The target is the DUF4219 domain-containing protein of Araneus ventricosus.

Target sequence: MAESQARIEMLNKRNFEIWKLQMEAVLIKNDRFTYLSEVAPPPEPKEAYGSWKIEDSKTKADLILCIQPIELNLVKYCLTAKDMWETLESTYLSKGPARKTNLLKSLL

Starting minibinder: SWLRKFFVVMFNRIERGGPGMSAEDVKRLFRQLARNFGVDYDEILSVFREIKRKAEEKGADPEAIEILENLIELVRELEREEQ

Folding the sequences together gives this model.
């Protein structure tokens, strides 16, 4: 049961930057953050793959529950949480590349 | 703790040239941690002070120490604003 997940604003076209941080906090708290970046293991041996697949599926579910239904079309065919995450990043991070550079400097 | 791990991830992303955050974005993040995850501002301060202390012991770049000091001040500003 993830009470903090119930309070997270669902992903829409305007909130990716903050949604990303909140989603990462959820996954770090639940020990599933690594599934956003880890390559799926080979299908053999089946036991290791099966264990990975269970956690990957839970990570996908966490993401899906925090995405507005109209945005789900972007990721409905993704096989892994990593693929979903990369798709979301490529869709939303392309706006404002100059803003990225300026934001880093503003922390100084 | 998961909070410390979260901030280490965020800090490393900033150092590696990932998406940066304005002071207002950082304050919004701290408010959301308090509201949505039950984290109080003293917990955030404790984590930042521990990271800073360990970084100083290891001889970290003075610029990195300054960033941590700025983050600590942002949390203190939030505490004052919400009194």
């Amino acid at each position: 049961m993830a009470e903090s997940q119930a309070r997270i604003e669902m992903l829409n076209k305007r909130n990716f930057e903050i949604w990303k941080l909140q989603m990462e906090a959820v996954l770090i708290k639940n020990d599933r953050f690594t599934y956003l970046s880890e390559v799926a293991p080979p299908p053999e041996p089946k036991e290791a793959y099966g264990s990975w697949k269970i956690e990957d599926s839970k990570t996908k579910a966490d993401l899906i529950l925090c995405i507005q239904p109209i945005e789900l079309n972007l990721v409905k065919y993704c096989l892994t949480a990593k693929d979903m995450w990369e798709t979301l990043e490529s869709t939303y991070l392309s706006k404002g590349p100059a803003r990225k550079t300026n934001l880093l400097k503003s922390l100084l | 703790s998961w909070l410390r791990k979260f901030f280490v991830v965020m800090f490393n992303r900033i150092e590696r040239g990932g998406p940066g955050m304005s002071a207002e974005d950082v304050k919004r993040l701290f408010r959301q941690l308090a509201r949505n995850f039950g984290v109080d501002y003293d917990e955030i301060l404790s984590v930042f002070r521990e990271i800073k202390r360990k970084a100083e012991e290891k001889g970290a770049d003075p610029e990195a120490i300054e960033i941590l000091e700025n983050l600590i001040e942002l949390v203190r500003e939030l505490e004052r604003e919400e009194q």

Nothing was measured in the lab: every structure and effect described here is a computed prediction.

## Step 1: Lys5

Mutating the binder's lysine 5 to tryptophan gave a predicted loss, and the starting sequence remained the working design. Lys5, in the first helix, had rested against the target's Ile28. The variant could not be placed reliably, so the cause is uncertain, but a rigid ring may fit there less readily than lysine's flexible chain.

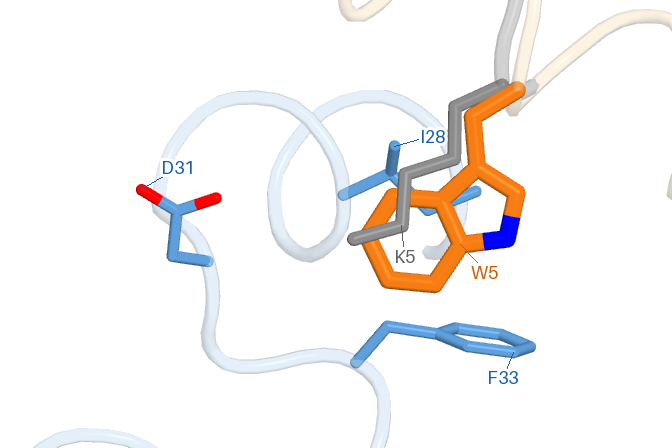
Binder lysine 5 (gray) to tryptophan (orange), overlaid on the earlier pose, with target Ile28, Asp31 and Phe33 (blue). The close-ups each come from a single predicted structure, whose polar contacts are dashed; a bond that most other predictions lack is treated as absent in the text.

## Step 2: Met21 and Leu29

Changing methionine 21 to valine and leucine 29 to tyrosine reduced predicted binding, and both were dropped. The loop residue Met21 had only grazed target Leu21, Leu103 and Leu104, while Leu29, in the second helix, sat against target Leu21. No dependable pose emerged, and either mutation could have disturbed this hydrophobic patch.

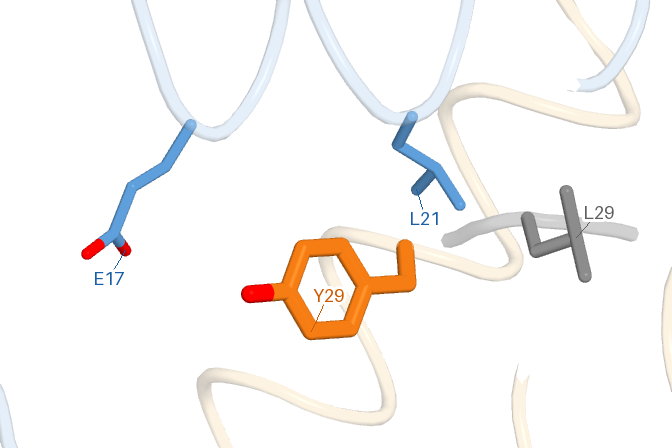
Binder leucine 29 to tyrosine, with target Glu17 and Leu21.

## Step 3: Glu66

Glutamate 66 to lysine left predicted binding essentially unchanged and was not kept. Neither side chain made a lasting contact with the target from this spot in the fourth helix, which probably explains why reversing the charge mattered so little. The neighboring binder residue Ile67 picked up target Leu104 without evident benefit.

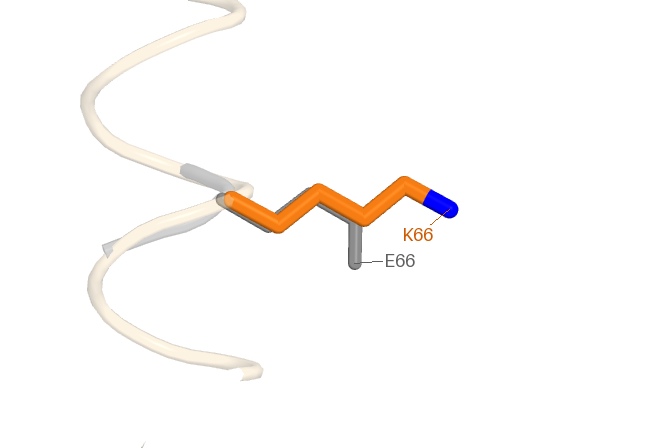
Binder glutamate 66 to lysine, with no target residue close enough to draw.

## Step 4: Lys5 and Ile14

Lysine 5 to isoleucine, together with isoleucine 14 to tryptophan, was predicted to destabilize the complex, and the pair was discarded. Lys5 had lain against target Ile28, and the loop residue Ile14 against target Leu104. Both replacements were hydrophobic, yet the variant found no convincing placement. Shape may have mattered more than greasiness, though the two effects could not be separated.

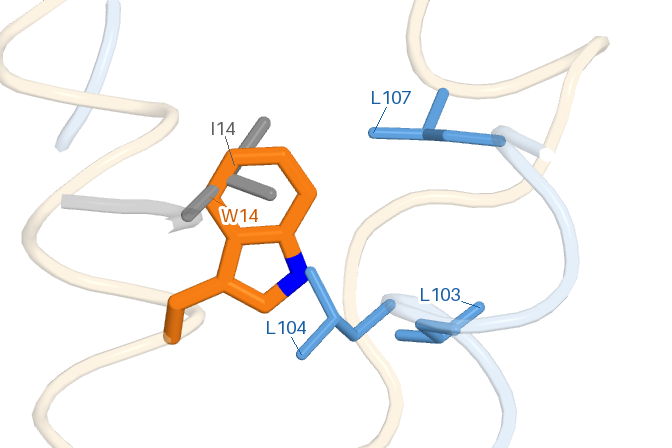
Binder isoleucine 14 to tryptophan, overlaid on the earlier pose, with target Leu103, Leu104 and Leu107.

## Step 5: Phe6

Phenylalanine 6 to asparagine was expected to hurt and was not adopted. From the first helix, Phe6 had covered target Ala25 and Ile28. The variant's position on the target was unresolved, plausibly because a small polar amide could not replace a broad ring on this nonpolar surface.

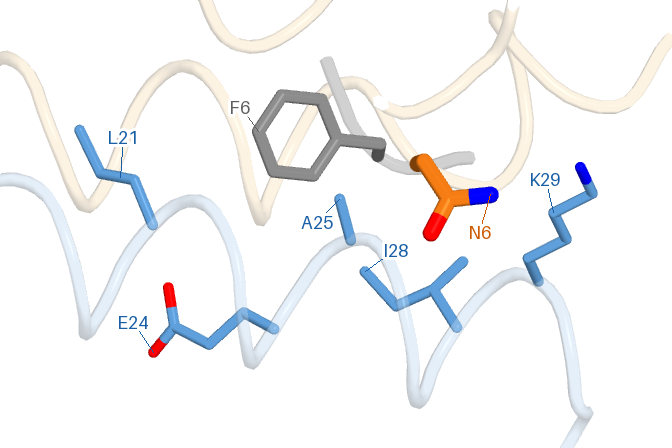
Binder phenylalanine 6 to asparagine, overlaid on the earlier pose, with target Leu21, Ala25 and Ile28.

## Step 6: Glu66

With glutamate 66 mutated to aspartate, predicted binding stayed about level, so the working design stood. The binder shifted, and the shorter acid just brushed target Leu108, where glutamate had held no regular contact. As in step 3, this position seemed to contribute little.

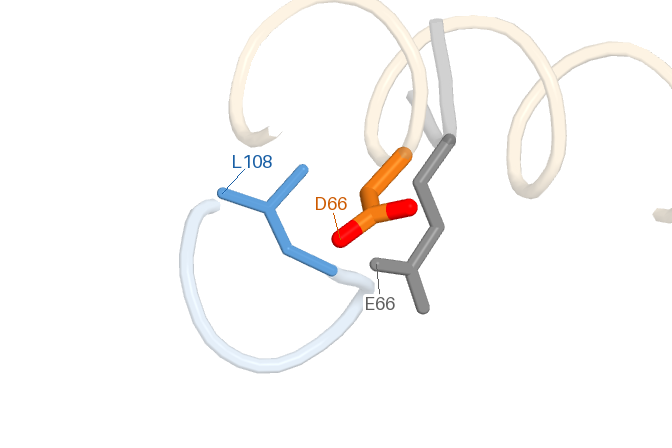
Binder glutamate 66 to aspartate, with target Leu108.

## Step 7: Ile67

Isoleucine 67 to methionine was predicted to be roughly neutral, and isoleucine stayed. Both side chains reached from the fourth helix to target Leu108, suggesting that this contact accepted either a branched or a straight hydrophobic chain.

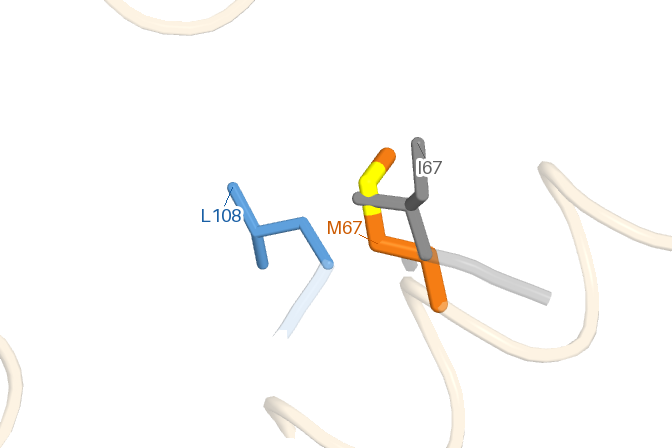
Binder isoleucine 67 to methionine, with target Leu108.

## Step 8: Gln32

Glutamine 32 to phenylalanine brought a predicted gain and entered the working design. Gln32, in the second helix, had touched and hydrogen-bonded to target Gln22. The ring gave up that bond but stayed against Gln22 and also reached target Ile8. The binder repositioned, bringing its Met10 onto target Leu21 and its Phe37 onto target Lys29. The added nonpolar packing apparently outweighed the lost hydrogen bond.

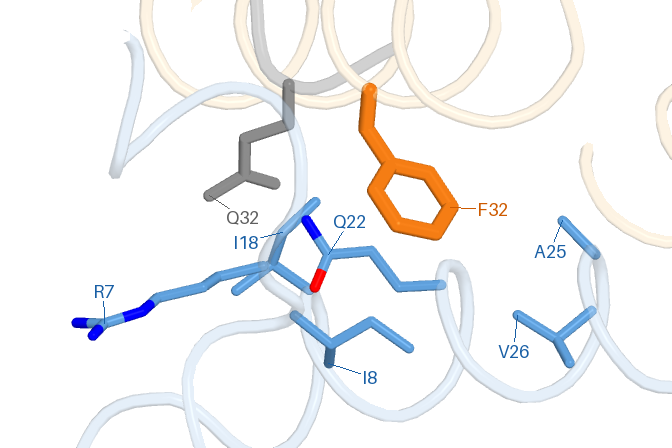
Binder glutamine 32 to phenylalanine, with target Ile8, Gln22 and surrounding residues.

## Step 9: Gly18 and Ala23

Predicted binding improved when glycine 18 was mutated to isoleucine and alanine 23 to glutamine, and both were carried forward. The pose moved, and loop position 18 traded a faint contact with target Asn102 for equally faint ones with Glu17 and Leu21. Position 23, in the second helix, lost its slight touch on target Leu107. Such marginal contacts did not explain the result or single out either mutation.

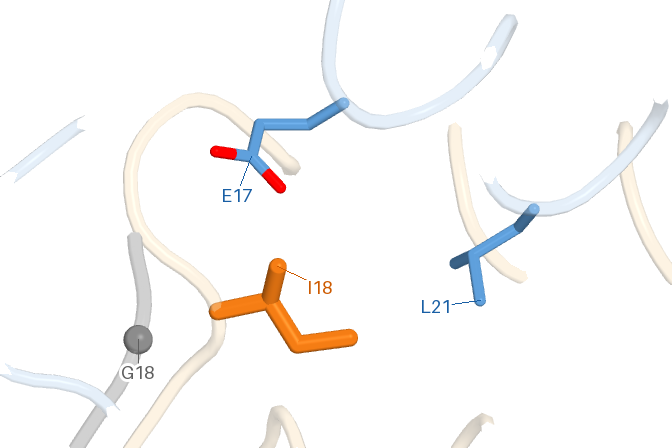
Binder glycine 18 to isoleucine, with target Glu17 and Leu21.

## Step 10: Arg13 and Asn36

Arginine 13 to histidine, paired with asparagine 36 to histidine, was predicted to stabilize the complex, and both joined the working design. Arg13, in the first helix, had formed a salt bridge with target Glu24 and touched Lys20 and Leu21, putting its positive charge close to that of Lys20. His13 still lay against Lys20 and hydrogen-bonded to Glu24. Being mostly uncharged, histidine may have eased the repulsion while keeping a polar partner.

In the second helix, Asn36 had leaned on target Ala6, whereas His36 hydrogen-bonded to that residue's backbone. The pose also adjusted, bringing binder Arg28 against target Ile18. Neither histidine could be credited alone.

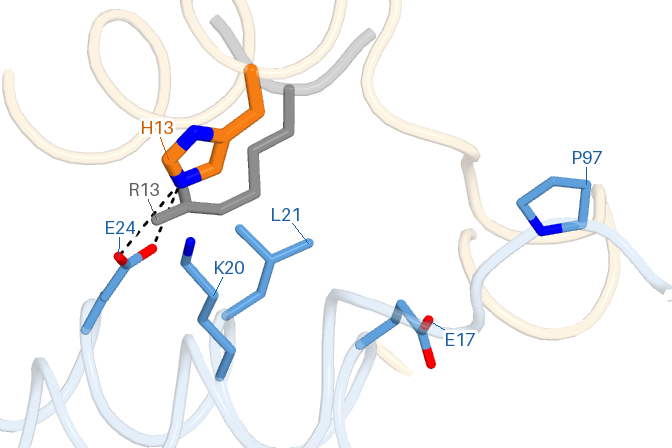
Binder arginine 13 to histidine, with target Lys20, Leu21 and Glu24.

## Step 11: Phe6

Phenylalanine 6 to aspartate caused a large predicted loss and was rejected. By now the ring spanned target Leu21, Ala25 and Ile28, and without it no credible pose was found. As with asparagine, the likely problem was lost hydrophobic cover, perhaps compounded here by the cost of burying a charge.

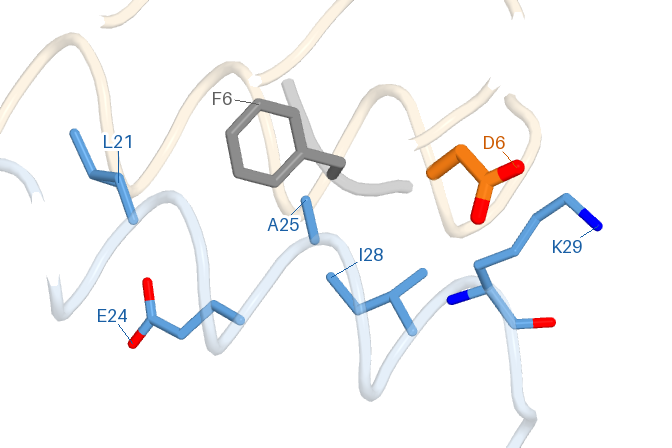
Binder phenylalanine 6 to aspartate, overlaid on the earlier pose, with target Leu21, Glu24, Ala25 and Ile28.

## Step 12: His13

Mutating histidine 13 to lysine reduced predicted binding, so histidine was retained. Lys13 lost both the contact with target Lys20 and the hydrogen bond to Glu24, and merely skimmed Asn102. New contacts from binder Phe11 to target Leu104 and binder Asn12 to target Lys105 did not compensate. Like step 10, this suggested that a positive charge was poorly suited to a site beside target Lys20.

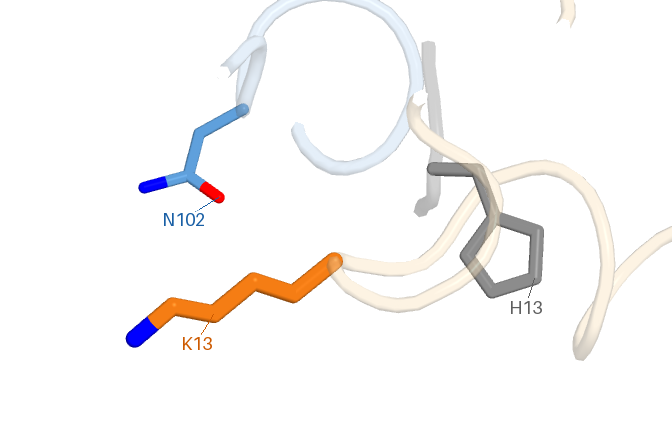
Binder histidine 13 to lysine, with target Asn102.

## Step 13: Asp25 and Phe32

Aspartate 25 to tyrosine with phenylalanine 32 to arginine was expected to hurt badly, and neither was kept. Asp25, in the second helix, had hardly reached target Ile18, while Phe32 sat firmly against target Ile8 and Gln22. The variant gave no trustworthy pose. Exchanging that ring for a charged chain was the likelier cause, although the tyrosine may have contributed.

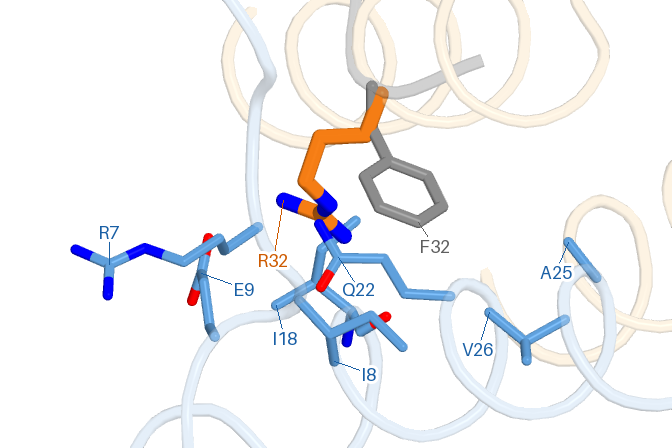
Binder phenylalanine 32 to arginine, overlaid on the earlier pose, with target Ile8, Gln22 and their neighbors.

## Step 14: Trp2

Tryptophan 2 to leucine was expected to help and became part of the working design. Both residues, at the start of the first helix, lay against target Lys29, so the differences appeared elsewhere. The binder settled differently: its Phe6 reached target Glu24, and its Phe11 met target Leu104 and formed a backbone-to-backbone hydrogen bond with Lys105. Binder Phe37 let go of target Val26 and Lys29. The smaller side chain may have allowed the helix to seat better.

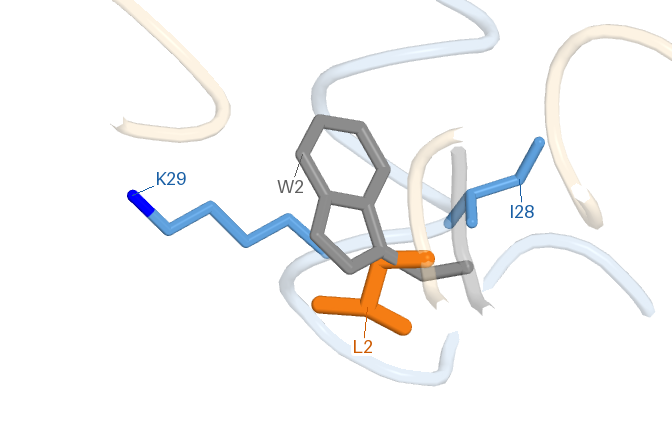
Binder tryptophan 2 to leucine, with target Ile28 and Lys29.

## Step 15: Phe32 and Leu68

Mutating phenylalanine 32 to histidine and leucine 68 to tyrosine was predicted to destabilize the complex severely, and both were set aside. Phe32 had been nestled among target Ala6, Arg7, Ile8 and Gln22, and Leu68, in the fourth helix, had met target Leu107. The variant could not be positioned with confidence. Each mutation brought polarity to a packing site, and either could have been responsible.

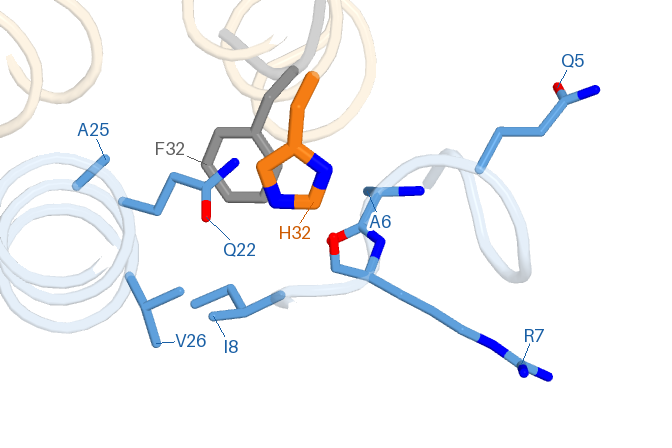
Binder phenylalanine 32 to histidine, overlaid on the earlier pose, with target Ala6, Arg7, Ile8 and Gln22.

## Step 16: Leu2 and Lys5

Leucine 2 back to tryptophan, along with lysine 5 to arginine, produced a predicted loss and was not carried forward. Locally the contacts looked richer: Trp2 added target Ile28 to Lys29, and Arg5 kept Ile28 while forming a salt bridge with target Asp31. Binder His13 and His36 gained contacts too. However, the pose shifted, and binder Phe11 lost target Leu104, Leu107 and its backbone bond to Lys105. This largely mirrored step 14, pointing toward the tryptophan, though arginine's own effect remained unknown.

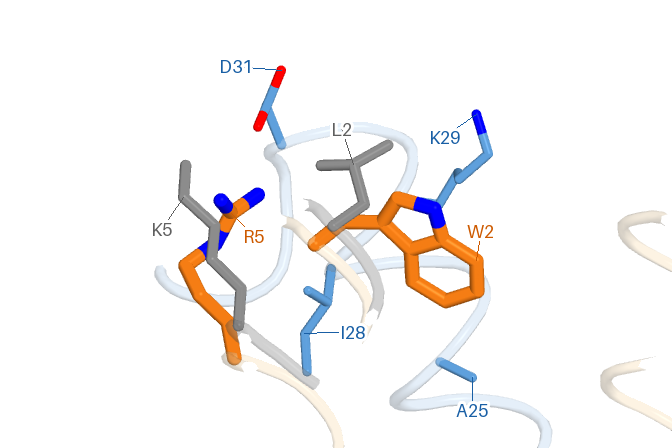
Binder leucine 2 to tryptophan and lysine 5 to arginine, with target Ile28, Lys29 and Asp31.

## Step 17: Gly20 and Met21

Predicted binding fell with glycine 20 to lysine and methionine 21 to tyrosine, so the working design kept its loop. Gly20 had no persistent contact, whereas Lys20 brought a positive charge near target Arg99. Tyr21 retained methionine's contacts with target Glu17 and Leu21 but lost Ile18. Some contacts formed elsewhere as the binder moved, but its Phe6 left target Glu24, and its Phe11 lost target Leu108 and the bond to Lys105. Charge repulsion and a poorly fitting ring were both plausible causes.

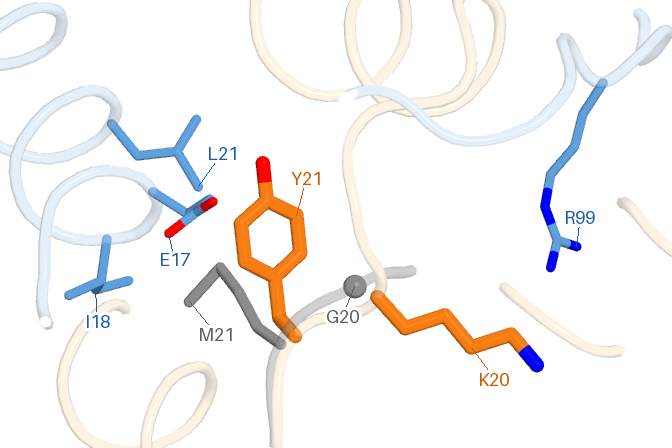
Binder glycine 20 to lysine and methionine 21 to tyrosine, with target Glu17, Ile18, Leu21 and Arg99.

## Step 18: Met21 and His36

Methionine 21 to tyrosine, this time with histidine 36 to asparagine, sharply reduced predicted binding and was discarded. Tyr21 again missed target Ile18. In the working design's pose, His36 lay against target Ala25, Val26 and Lys29, hydrogen-bonding to the Ala25 backbone and, through its own backbone, to Lys29. Asn36 only glanced off target Ala6 and Arg7. Binder Phe37 regained target Lys29, but binder Phe6, Glu15 and Pro19 lost target Glu24, Leu93 and Leu104, respectively. Losing the histidine's anchorage probably mattered, although neither mutation was tested alone.

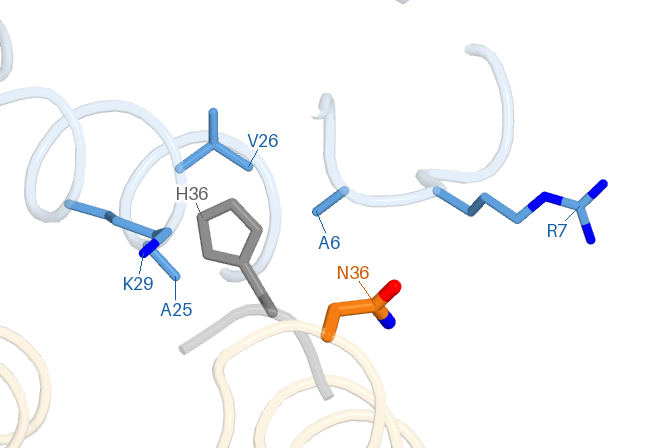
Binder histidine 36 to asparagine, with target Ala6, Arg7, Ala25, Val26 and Lys29.

## The resulting design

The best design was the one from step 14, with a confidently modelled interface and predicted binding far better than at the start. It carried tryptophan 2 to leucine, arginine 13 to histidine, glycine 18 to isoleucine, alanine 23 to glutamine, glutamine 32 to phenylalanine and asparagine 36 to histidine.

Final sequence: SLLRKFFVVMFNHIERGIPGMSQEDVKRLFRFLARHFGVDYDEILSVFREIKRKAEEKGADPEAIEILENLIELVRELEREEQ

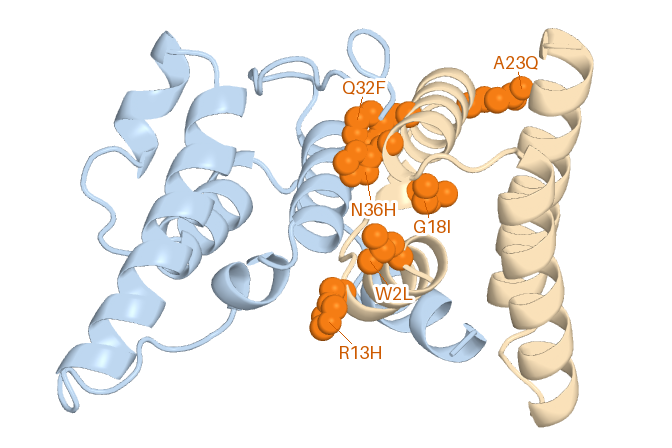
The final complex, with the target pale blue, the binder pale orange and the mutated side chains as orange spheres.

## What the target wants

The predictions favored hydrophobic cover along the target helix bearing Leu21, Ala25 and Ile28, with binder Phe6 central and Val9, Met10, Met21 and Leu29 around it. Beside this, they favored phenylalanine at binder position 32 against target Ile8 and Gln22. His36 supplied both packing and hydrogen bonds nearby, though its support came only from paired mutations.

A second patch, target Leu103, Leu104, Leu107 and Leu108, was covered by binder Phe11, Ala64, Ile67 and Leu68. Leucine at position 2 was preferred to tryptophan, apparently because it let Phe11 engage this patch. Position 67 tolerated methionine, and position 66 tolerated either charge.

At the polar edges, histidine was preferred to lysine at binder position 13. The final model also paired binder Arg16 with target Glu17, binder Arg28 with target Glu9, and binder Asp61 and Glu63 with target Arg99, although none of these salt bridges was tested.

The predictions argued against small polar residues at binder position 6, tryptophan at 2 or 5, and positive charge beside target Lys20. On the weaker evidence of paired mutations, they also disfavored arginine or histidine at 32, tyrosine at 21, and positive charge near target Arg99. Overall, they favored side chains that let the binder sit on both hydrophobic patches at once.